Target, an archaeal 2-aminomuconate deaminase: MKTDAAPQPVGAYVHCRREGDMLFLSGVGSRLPDGSGIAGGATEDADGNPQEYDVVAQTEQVIANVRAILEAAGSSLDRVVDVTVFLTNMRRDFPDFNATWARHFEDLGVARTTVEVGALPTPIAVEFKVVARA

Starting minibinder: GLVRVEVQLLKLDGIPYIVVIPVYADGYEDIYVYPTPIDVLDPANRDEVLAKVRELLRQVGLDPDDYELRYRH

This is the structural model for those sequences.
Amino acid sequence: MKTDAAPQPVGAYVHCRREGDMLFLSGVGSRLPDGSGIAGGATEDADGNPQEYDVVAQTEQVIANVRAILEAAGSSLDRVVDVTVFLTNMRRDFPDFNATWARHFEDLGVARTTVEVGALPTPIAVEFKVVARA
Amino acid sequence: GLVRVEVQLLKLDGIPYIVVIPVYADGYEDIYVYPTPIDVLDPANRDEVLAKVRELLRQVGLDPDDYELRYRH
């Protein structure tokens, strides 16, 4: 075990902006809270080459990260209003993403838009942009 | 303009968090949620938590000596 006198990672934060009764989250990806990596594996290796990844694991972590910031802000997942979902590979990943989404959100009445994007700033397969009630 | 900075300390699913909340005129806020290995709810760690809060304020461009820190629940 390494000796570490300093607190663990400060730069792996999530951010939202509260405006009145609404919370606007910055884009939330699938990074693990401890900074150790991307849940389910990155979509690219260190050289930028595609590699295998698990979009279900990524989606679960995105949802967990959204839950964490909402609860820290005094809200909860059942107060989410609108989500834009960004996928980097719609045809490959939409069925598994959508089944995972349904397990968490199908009874909550969330307005959802899902789009494919050419890239995200980190090598992830899925990212959410979330608006919630505070 | 920035009116005050609030701080919230909590654990979610066993993970401690420091939450730094600049509060602006008209009541809108930025909320920065930082996971940490420091057990923020243990009173024995109060000085270490305060030092970390001050570090986090500097990381978001705020001078910790310019603001009265108020703890939220």
């Amino acid at each position: 075990m390494k000796t570490d006198a300093a607190p663990q990672p400060v730069g792996a934060y999530v951010h939202c902006r509260r405006e009145g009764d609404m919370l606007f989250l910055s884009g939330v990806g699938s990074r693990l809270p401890d900074g150790s990596g991307i849940a389910g594996g990155a979509t690219e290796d260190a050289d930028g080459n595609p590699q295998e990844y698990d979009v279900v694991a990524q989606t679960e972590q995105v949802i967990a990260n959204v839950r964490a910031i909402l609860e820290a802000a005094g809200s909860s997942l059942d107060r989410v209003v609108d989500v834009t979902v960004f996928l980097t590979n719609m045809r490959r990943d939409f069925p598994d993403f959508n089944a995972t989404w349904a397990r968490h959100f199908e009874d909550l009445g969330v307005a959802r838009t899902t789009v494919e994007v050419g890239a995200l700033p980190t090598p992830i397969a899925v990212e959410f942009k979330v608006v919630a009630r505070a | 303009g920035l009116v005050r900075v609030e701080v919230q300390l909590l654990k979610l699913d066993g993970i401690p968090y420091i939450v730094v909340i600049p509060v602006y005129a008209d009541g809108y806020e930025d909320i920065y949620v930082y996971p940490t290995p420091i057990d923020v709810l243990d009173p024995a760690n109060r000085d270490e938590v305060l030092a970390k809060v001050r570090e986090l304020l500097r990381q978001v461009g705020l001078d910790p000596d310019d603001y009265e820190l108020r703890y939220r629940h």

All structures and outcomes described here were computed, and none was measured in an experiment.

## Step 1

V19Q/Y28F was predicted to be harmful, so the starting design remained the parent. Binder V19, on the second strand, had grazed A72 in a target helix, and glutamine added a hydrogen bond to that residue's backbone. On the third strand, binder F28 lay against target R17 and E19 as the tyrosine had. Binder L10 and L12 gained contact with target A72, while binder I31 lost target A73. These mixed changes did not clearly explain the decline.

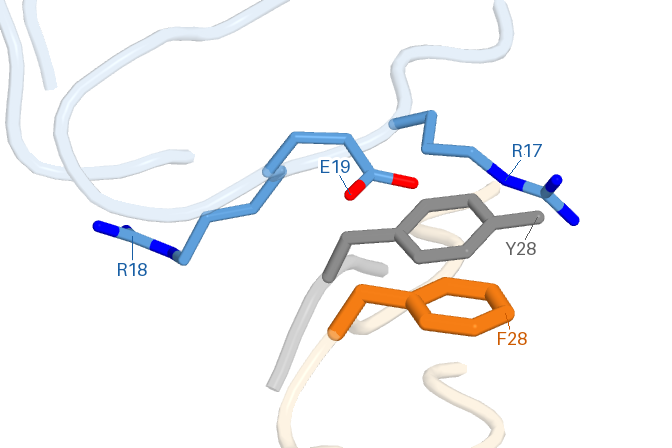
Y28F beside target R17, R18 and E19, with the old side chain gray, the new one orange and the target's residues blue. Only one of the repeated predictions is pictured each time, with dashes for its possible hydrogen bonds; the discussion ignores those that don't recur across predictions.

## Step 2

I31E/Y32E/P35F/E55Y was predicted to be very harmful, and the variant could not be placed reliably on the target. In the parent, binder I31 had formed a backbone hydrogen bond with C16 of a target strand and rested against C16 and A73. Binder Y32 had met target Y13 and H15, and binder P35 target P33; binder E55 had no lasting contact. Putting neighboring carboxylates where large, uncharged side chains had covered the target was a plausible cause.

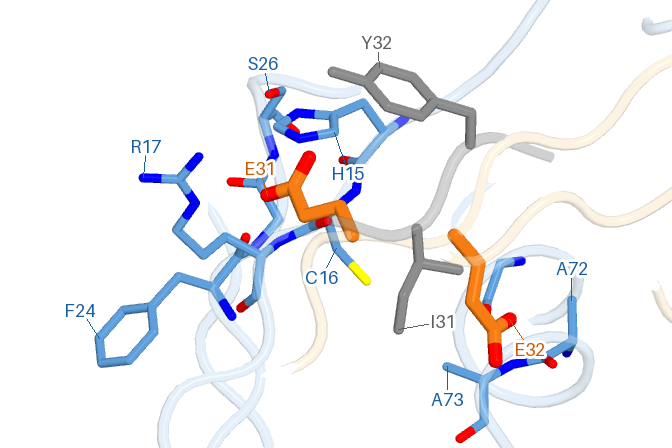
I31E and Y32E overlaid on the parent's pose, near target H15, C16, I69 and A73.

## Step 3

I31F/P35Q/P37D/K52F was also predicted to be very harmful, leaving no dependable model of the complex. Binder position 31 stayed hydrophobic, but the proline that had touched target P33 was gone. Binder P37, in a loop, and K52, in the helix, had made no steady contact. Removing both prolines may have loosened the end of the third strand, although no substitution could be singled out.

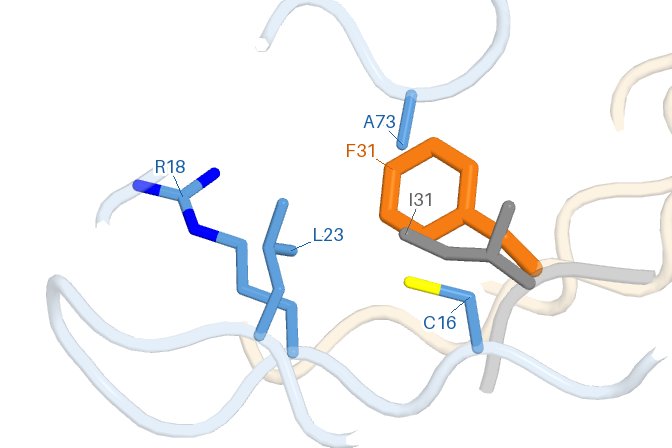
I31F with target C16, R18, L23 and A73.

## Step 4

V19T/I31F was predicted to be very helpful and became the parent. Binder F31 kept the isoleucine's contacts with target C16 and A73, and in a shifted pose its backbone bonded to H15 as well as C16. Binder T19, Q8 and L10 settled against target A72, and binder G27 made a backbone hydrogen bond with target G20. The broad ring probably filled the space between the target's strand and helix better, though the substitutions were not tested separately. Phenylalanine alone was evidently not enough to explain the loss in step 3.

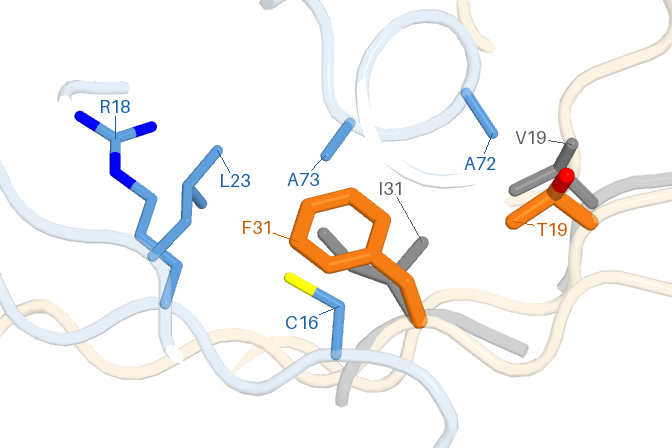
I31F and V19T near target C16, R18, L23, A72 and A73, with the old binder overlaid on the new pose.

## Step 5

The prediction for L2V/L10G/L12Y/I15K was strongly harmful. Glycine removed the first-strand side chain that had reached target A72, and binder K15 gave up the isoleucine's contact with target P33. Binder Y12 still met target A68 and E71 but no longer R67, while binder V2 lost a faint touch on target V10. The pose moved, and the salt bridge from binder D13 to target R67 disappeared. Loss of nonpolar coverage was a likely contributor.

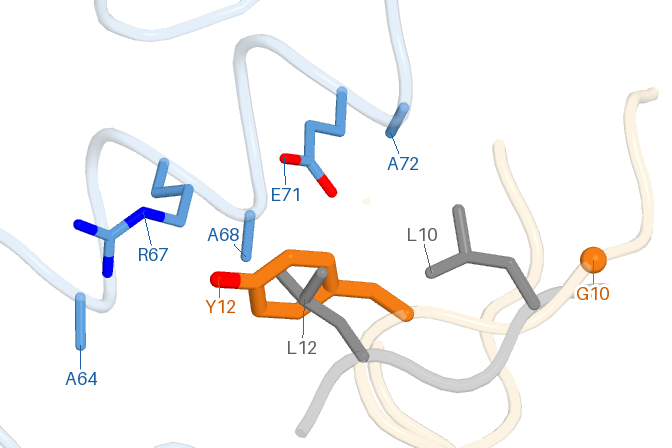
L12Y and L10G facing target R67, A68, E71 and A72.

## Step 6

Y32Q/V33T was predicted to be very harmful, with no credible placement of the binder. Binder Y32 had spread across target V10, G11, Y13 and V14, donating a hydrogen bond to the G11 backbone. Binder V33 had nestled against target H15, I69 and A72. Glutamine lacks the flat ring, and threonine puts a hydroxyl where valine has a methyl, so either could have been too polar for its site.

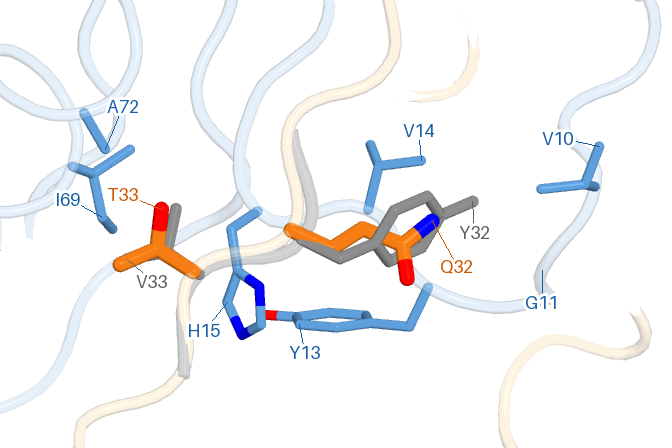
V33T and Y32Q overlaid on the parent's pose, with target Y13, V14, H15, I69 and A72.

## Step 7

I15Y/E29V/D30Q/F31W was predicted to do great harm, and no trustworthy complex emerged. Binder E29 and D30 had formed salt bridges with target R18 and R17, respectively, which neutral side chains could not reproduce. The variant also enlarged binder residues 15, beside target P33, and 31, beside target C16. Lost charge pairing and crowding were both possible causes.

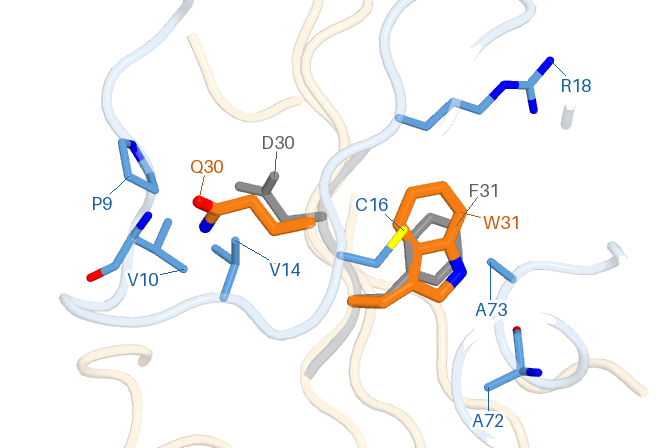
F31W and D30Q overlaid on the parent's pose, near target V14, C16, R18 and A73.

## Step 8

Y17R/P35A was likewise predicted to be very harmful, leaving the binder's position uncertain. Binder Y17 had covered target A68, a small nonpolar residue that offers arginine no charge partner. Binder P35 had leaned on target P33, and alanine supplies less surface and less backbone rigidity. Either change might have mattered.

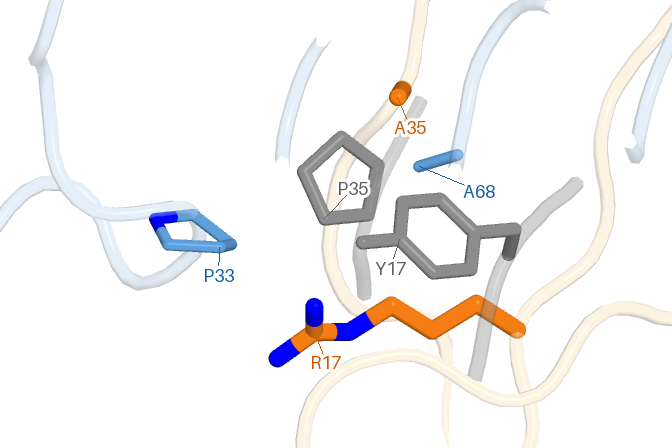
P35A and Y17R overlaid on the parent's pose, with target P33 and A68.

## Step 9

Although chemically conservative, L2I/L12F/F31L/L62M was predicted to be very harmful. Binder F12 preserved the leucine's contacts along the target helix, but binder I2 and M62 did not hold target V10. Binder L31 still touched target C16 and A73, yet lost the backbone bond to H15. The pose shifted, with binder V33 bonding to the backbone of target V14 as in the starting design. This suggested that the ring at position 31 had helped set the improved arrangement.

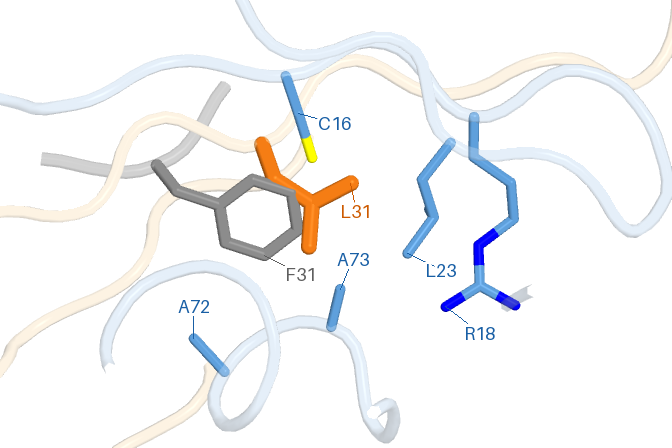
F31L among target C16, R18, L23, A72 and A73.

## Step 10

L12Q/I15V/E29K/Y32L was predicted to be severely harmful and gave no reliable pose. Lysine put a positive charge where binder E29 had paired with target R18. The other substitutions made binder position 12 polar against the target helix, shortened position 15 beside target P33 and removed the ring lying over target V14. Repulsion and poorer packing may both have contributed.

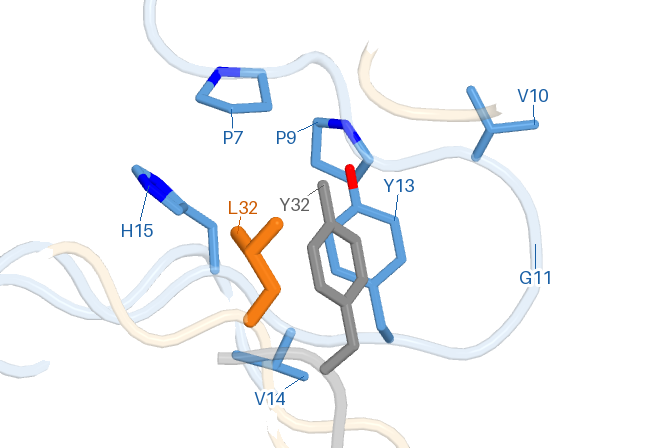
Y32L beside target V10, G11, Y13 and V14.

## Step 11

Q8H/D13R/Y28R/F31L was predicted to be very harmful. Binder H8 only brushed target A72. In a binder loop, R13 exchanged the aspartate's salt bridge with target R67 for one with E71, while lying near the like-charged R67. Binder R28 left the tyrosine's contacts with target A6, P7 and E19 and lay against R17. Binder L31 kept the phenylalanine's partners, but the pose moved and binder G27 lost its bond to target G20. The contacts did not identify a culprit.

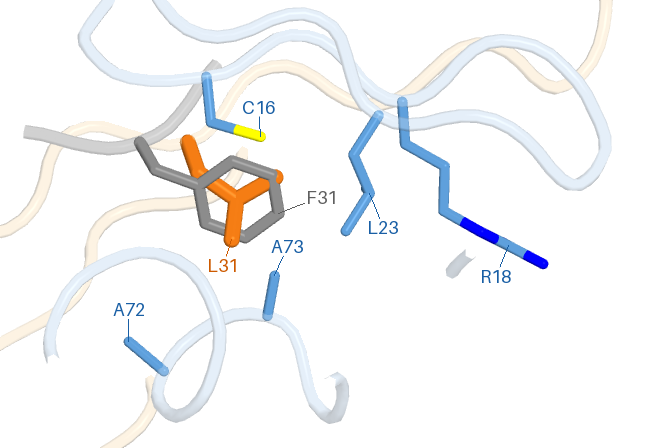
F31L with target C16, R18, L23, A72 and A73.

## Step 12

T19V/D30E was predicted to be harmful. Binder V19 touched target A72 as the threonine had. Binder E30 kept contact with target V14 but lost the aspartate's salt bridge to R17, suggesting that the longer side chain misplaced its carboxylate. The pose also shifted, drawing binder Q8 and L10 away from target A72.

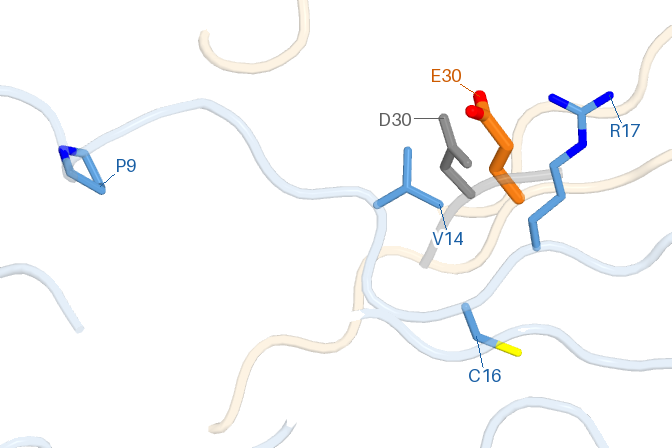
D30E near target P9, V14, C16 and R17.

## Step 13

E6K/D13R/T19V/Y28R was predicted to be helpful and became the parent. Binder position 6 had no steady contact before or after, and binder V19 stayed on target A72. As in step 11, binder R13 paired with target E71 beside R67, and binder R28 lay against target R17. Arginines can stack despite their like charge, which may have made this tolerable. The backbone of binder G27 now bonded to target R18 instead of G20, and binder R72 reached the backbone of target E71 and A72.

No substitution could take sole credit. In hindsight, however, suspicion fell more on Q8H or F31L in step 11, and on D30E in step 12.

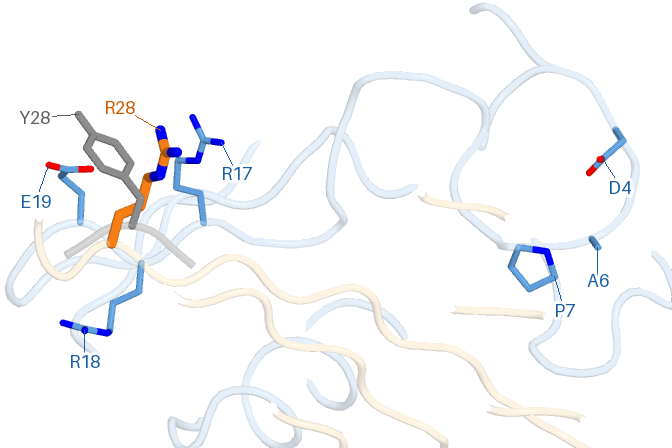
Y28R near target A6, P7, R17 and E19.

## Step 14

R13K/Y32N/V33M/R72Y was predicted to be very harmful. Binder K13 stayed near target R67 without the compensating salt bridge to E71, and binder Y72 lost the arginine's hydrogen bonds to the target helix. Binder N32 merely skimmed the loop where tyrosine had rested on target V14. Binder M33 kept the valine's contacts and added target A68, so the losses at the other positions seemed the likelier explanation.

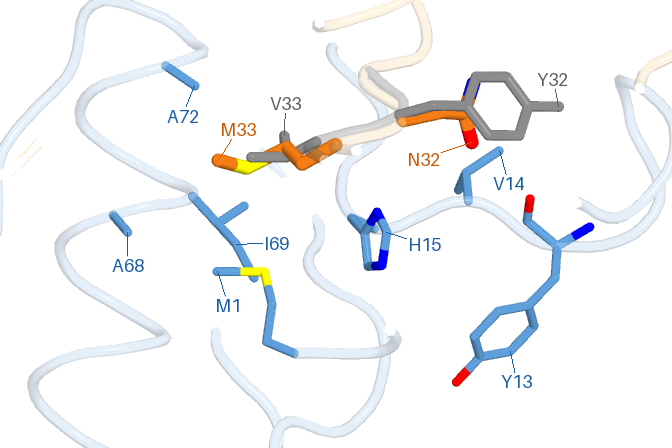
V33M and Y32N with target Y13, V14, H15, A68, I69 and A72.

## Step 15

For R13K/D30R/Y32W/P35V, the predicted effect was very harmful, and the complex could not be modelled with confidence. Arginine reversed the charge that had paired binder D30 with target R17, probably turning attraction into repulsion. Binder residues 13, 32 and 35, which had met target E71, V14 and P33, changed too, so the charge reversal was not isolated.

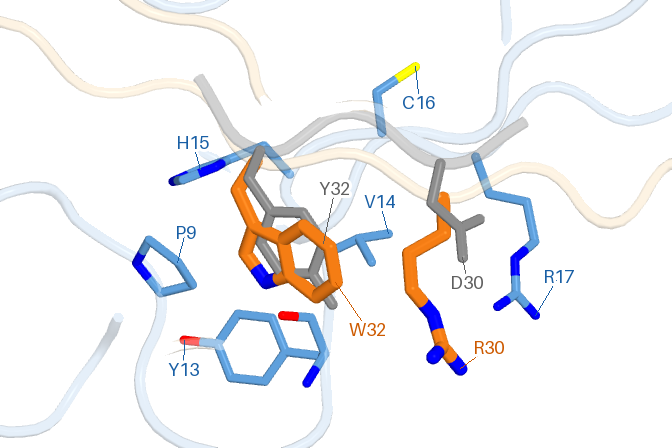
Y32W and D30R overlaid on the parent's pose, near target Y13, V14, H15 and R17.

## Step 16

L12V/I15F/R28Q/F31N was predicted to be very harmful. Binder V12 added contact with target A72, binder F15 extended from target P33 to D34, and binder Q28 hydrogen-bonded to target R17 and E19. Binder N31, however, lost target A73 and the backbone bond to H15, and the pose shifted. A small amide in this nonpolar site probably cost more than the new contacts returned.

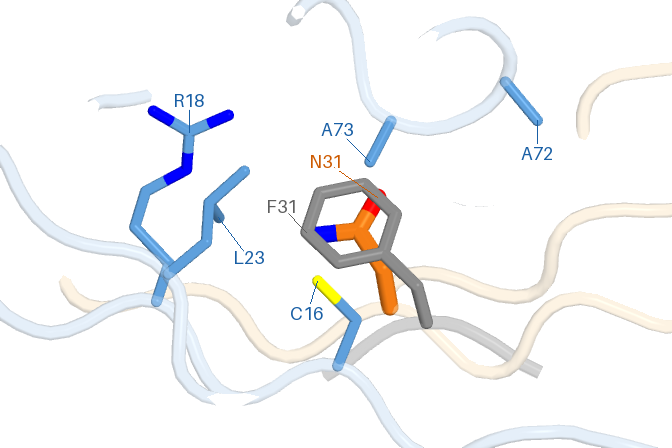
F31N among target C16, R18, L23, A72 and A73.

## Step 17

V19I/R28E/F31L/Y34V was predicted to be strongly harmful. Binder I19 stayed against target A72, and binder V34 lightly touched target A12 and Y13, where tyrosine had no steady partner. Binder E28 gained a salt bridge with target R17 but approached the like-charged E19. Binder L31 lost the backbone bond to target H15, and binder D30 and Y32 slipped off target V14. Every variant carrying F31L had shifted and fared much worse, which implicated leucine without isolating it.

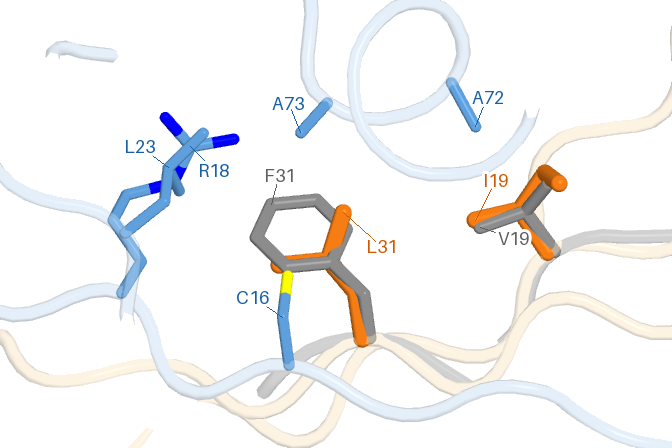
F31L and V19I near target C16, R18, L23, A72 and A73.

## Step 18

L12M/F31W was predicted to be harmful. Binder M12 and W31 retained their predecessors' contacts, including the backbone bonds to target H15 and C16, and both also reached target A72. Meanwhile binder V19 lost target A72, binder V33 lost its packing against target H15, and binder G27 no longer bonded to target R18. The larger ring may have fitted at its neighbors' expense.

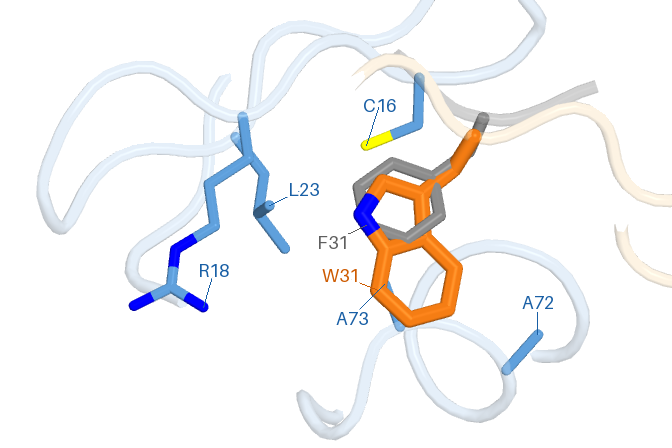
F31W with target C16, R18, L23, A72 and A73.

## Step 19

I15N/Y17F was predicted to be harmful. Binder F17 covered target A68 as the tyrosine had, whereas binder N15 lost target P33, and binder V19 came away from target A72. Proline's nonpolar ring is a poor partner for an amide, so I15N seemed the more likely cause.

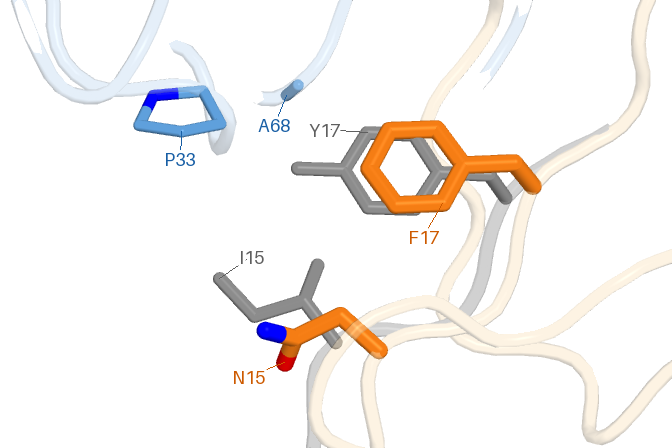
Y17F and I15N beside target P33 and A68.

## What the predictions favored

The best design came from step 13. It carried E6K/D13R/Y28R/I31F relative to the start, and its predicted interface was confident and much improved.

Final sequence: GLVRVKVQLLKLRGIPYIVVIPVYADGREDFYVYPTPIDVLDPANRDEVLAKVRELLRQVGLDPDDYELRYRH

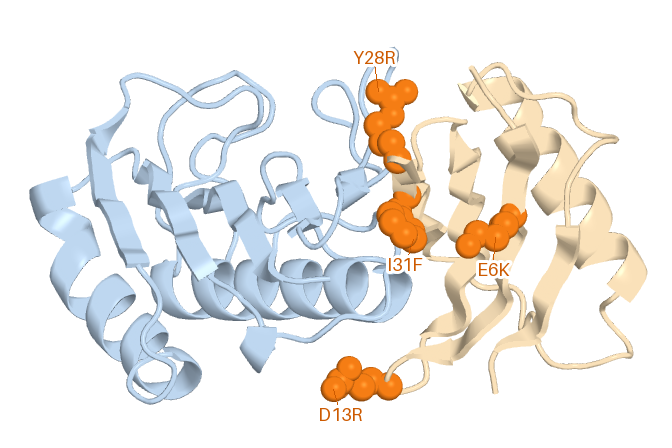
The whole final complex, with the target pale blue, the binder pale orange and side chains that differ from the start as orange spheres.

The predictions favored a binder strand whose backbone paired with the target's H15 to R18 segment. At binder position 31, against target C16 and A73, they favored phenylalanine: variants with leucine, tryptophan or asparagine all fell behind, though each carried other substitutions. On that same strand they favored acidic E29 and D30 opposite target R18 and R17, tyrosine at 32 over target V14, and valine at 33 against target I69 and A72.

Around this strand, the favored binder residues were largely nonpolar: L12 and Y17 on target A68, V19 on target A72 (where threonine also served), and I15 and P35 on target P33. Binder arginines at 13, 28 and 72 suited the margins, meeting target E71, R17 and the helix backbone, respectively.

The predictions argued against neutralizing or reversing the acidic pair, lengthening binder D30, replacing binder Y32 or P35, and putting polar side chains on the nonpolar patches. Extra contacts at the margins did not rescue designs whose central strand had been disturbed.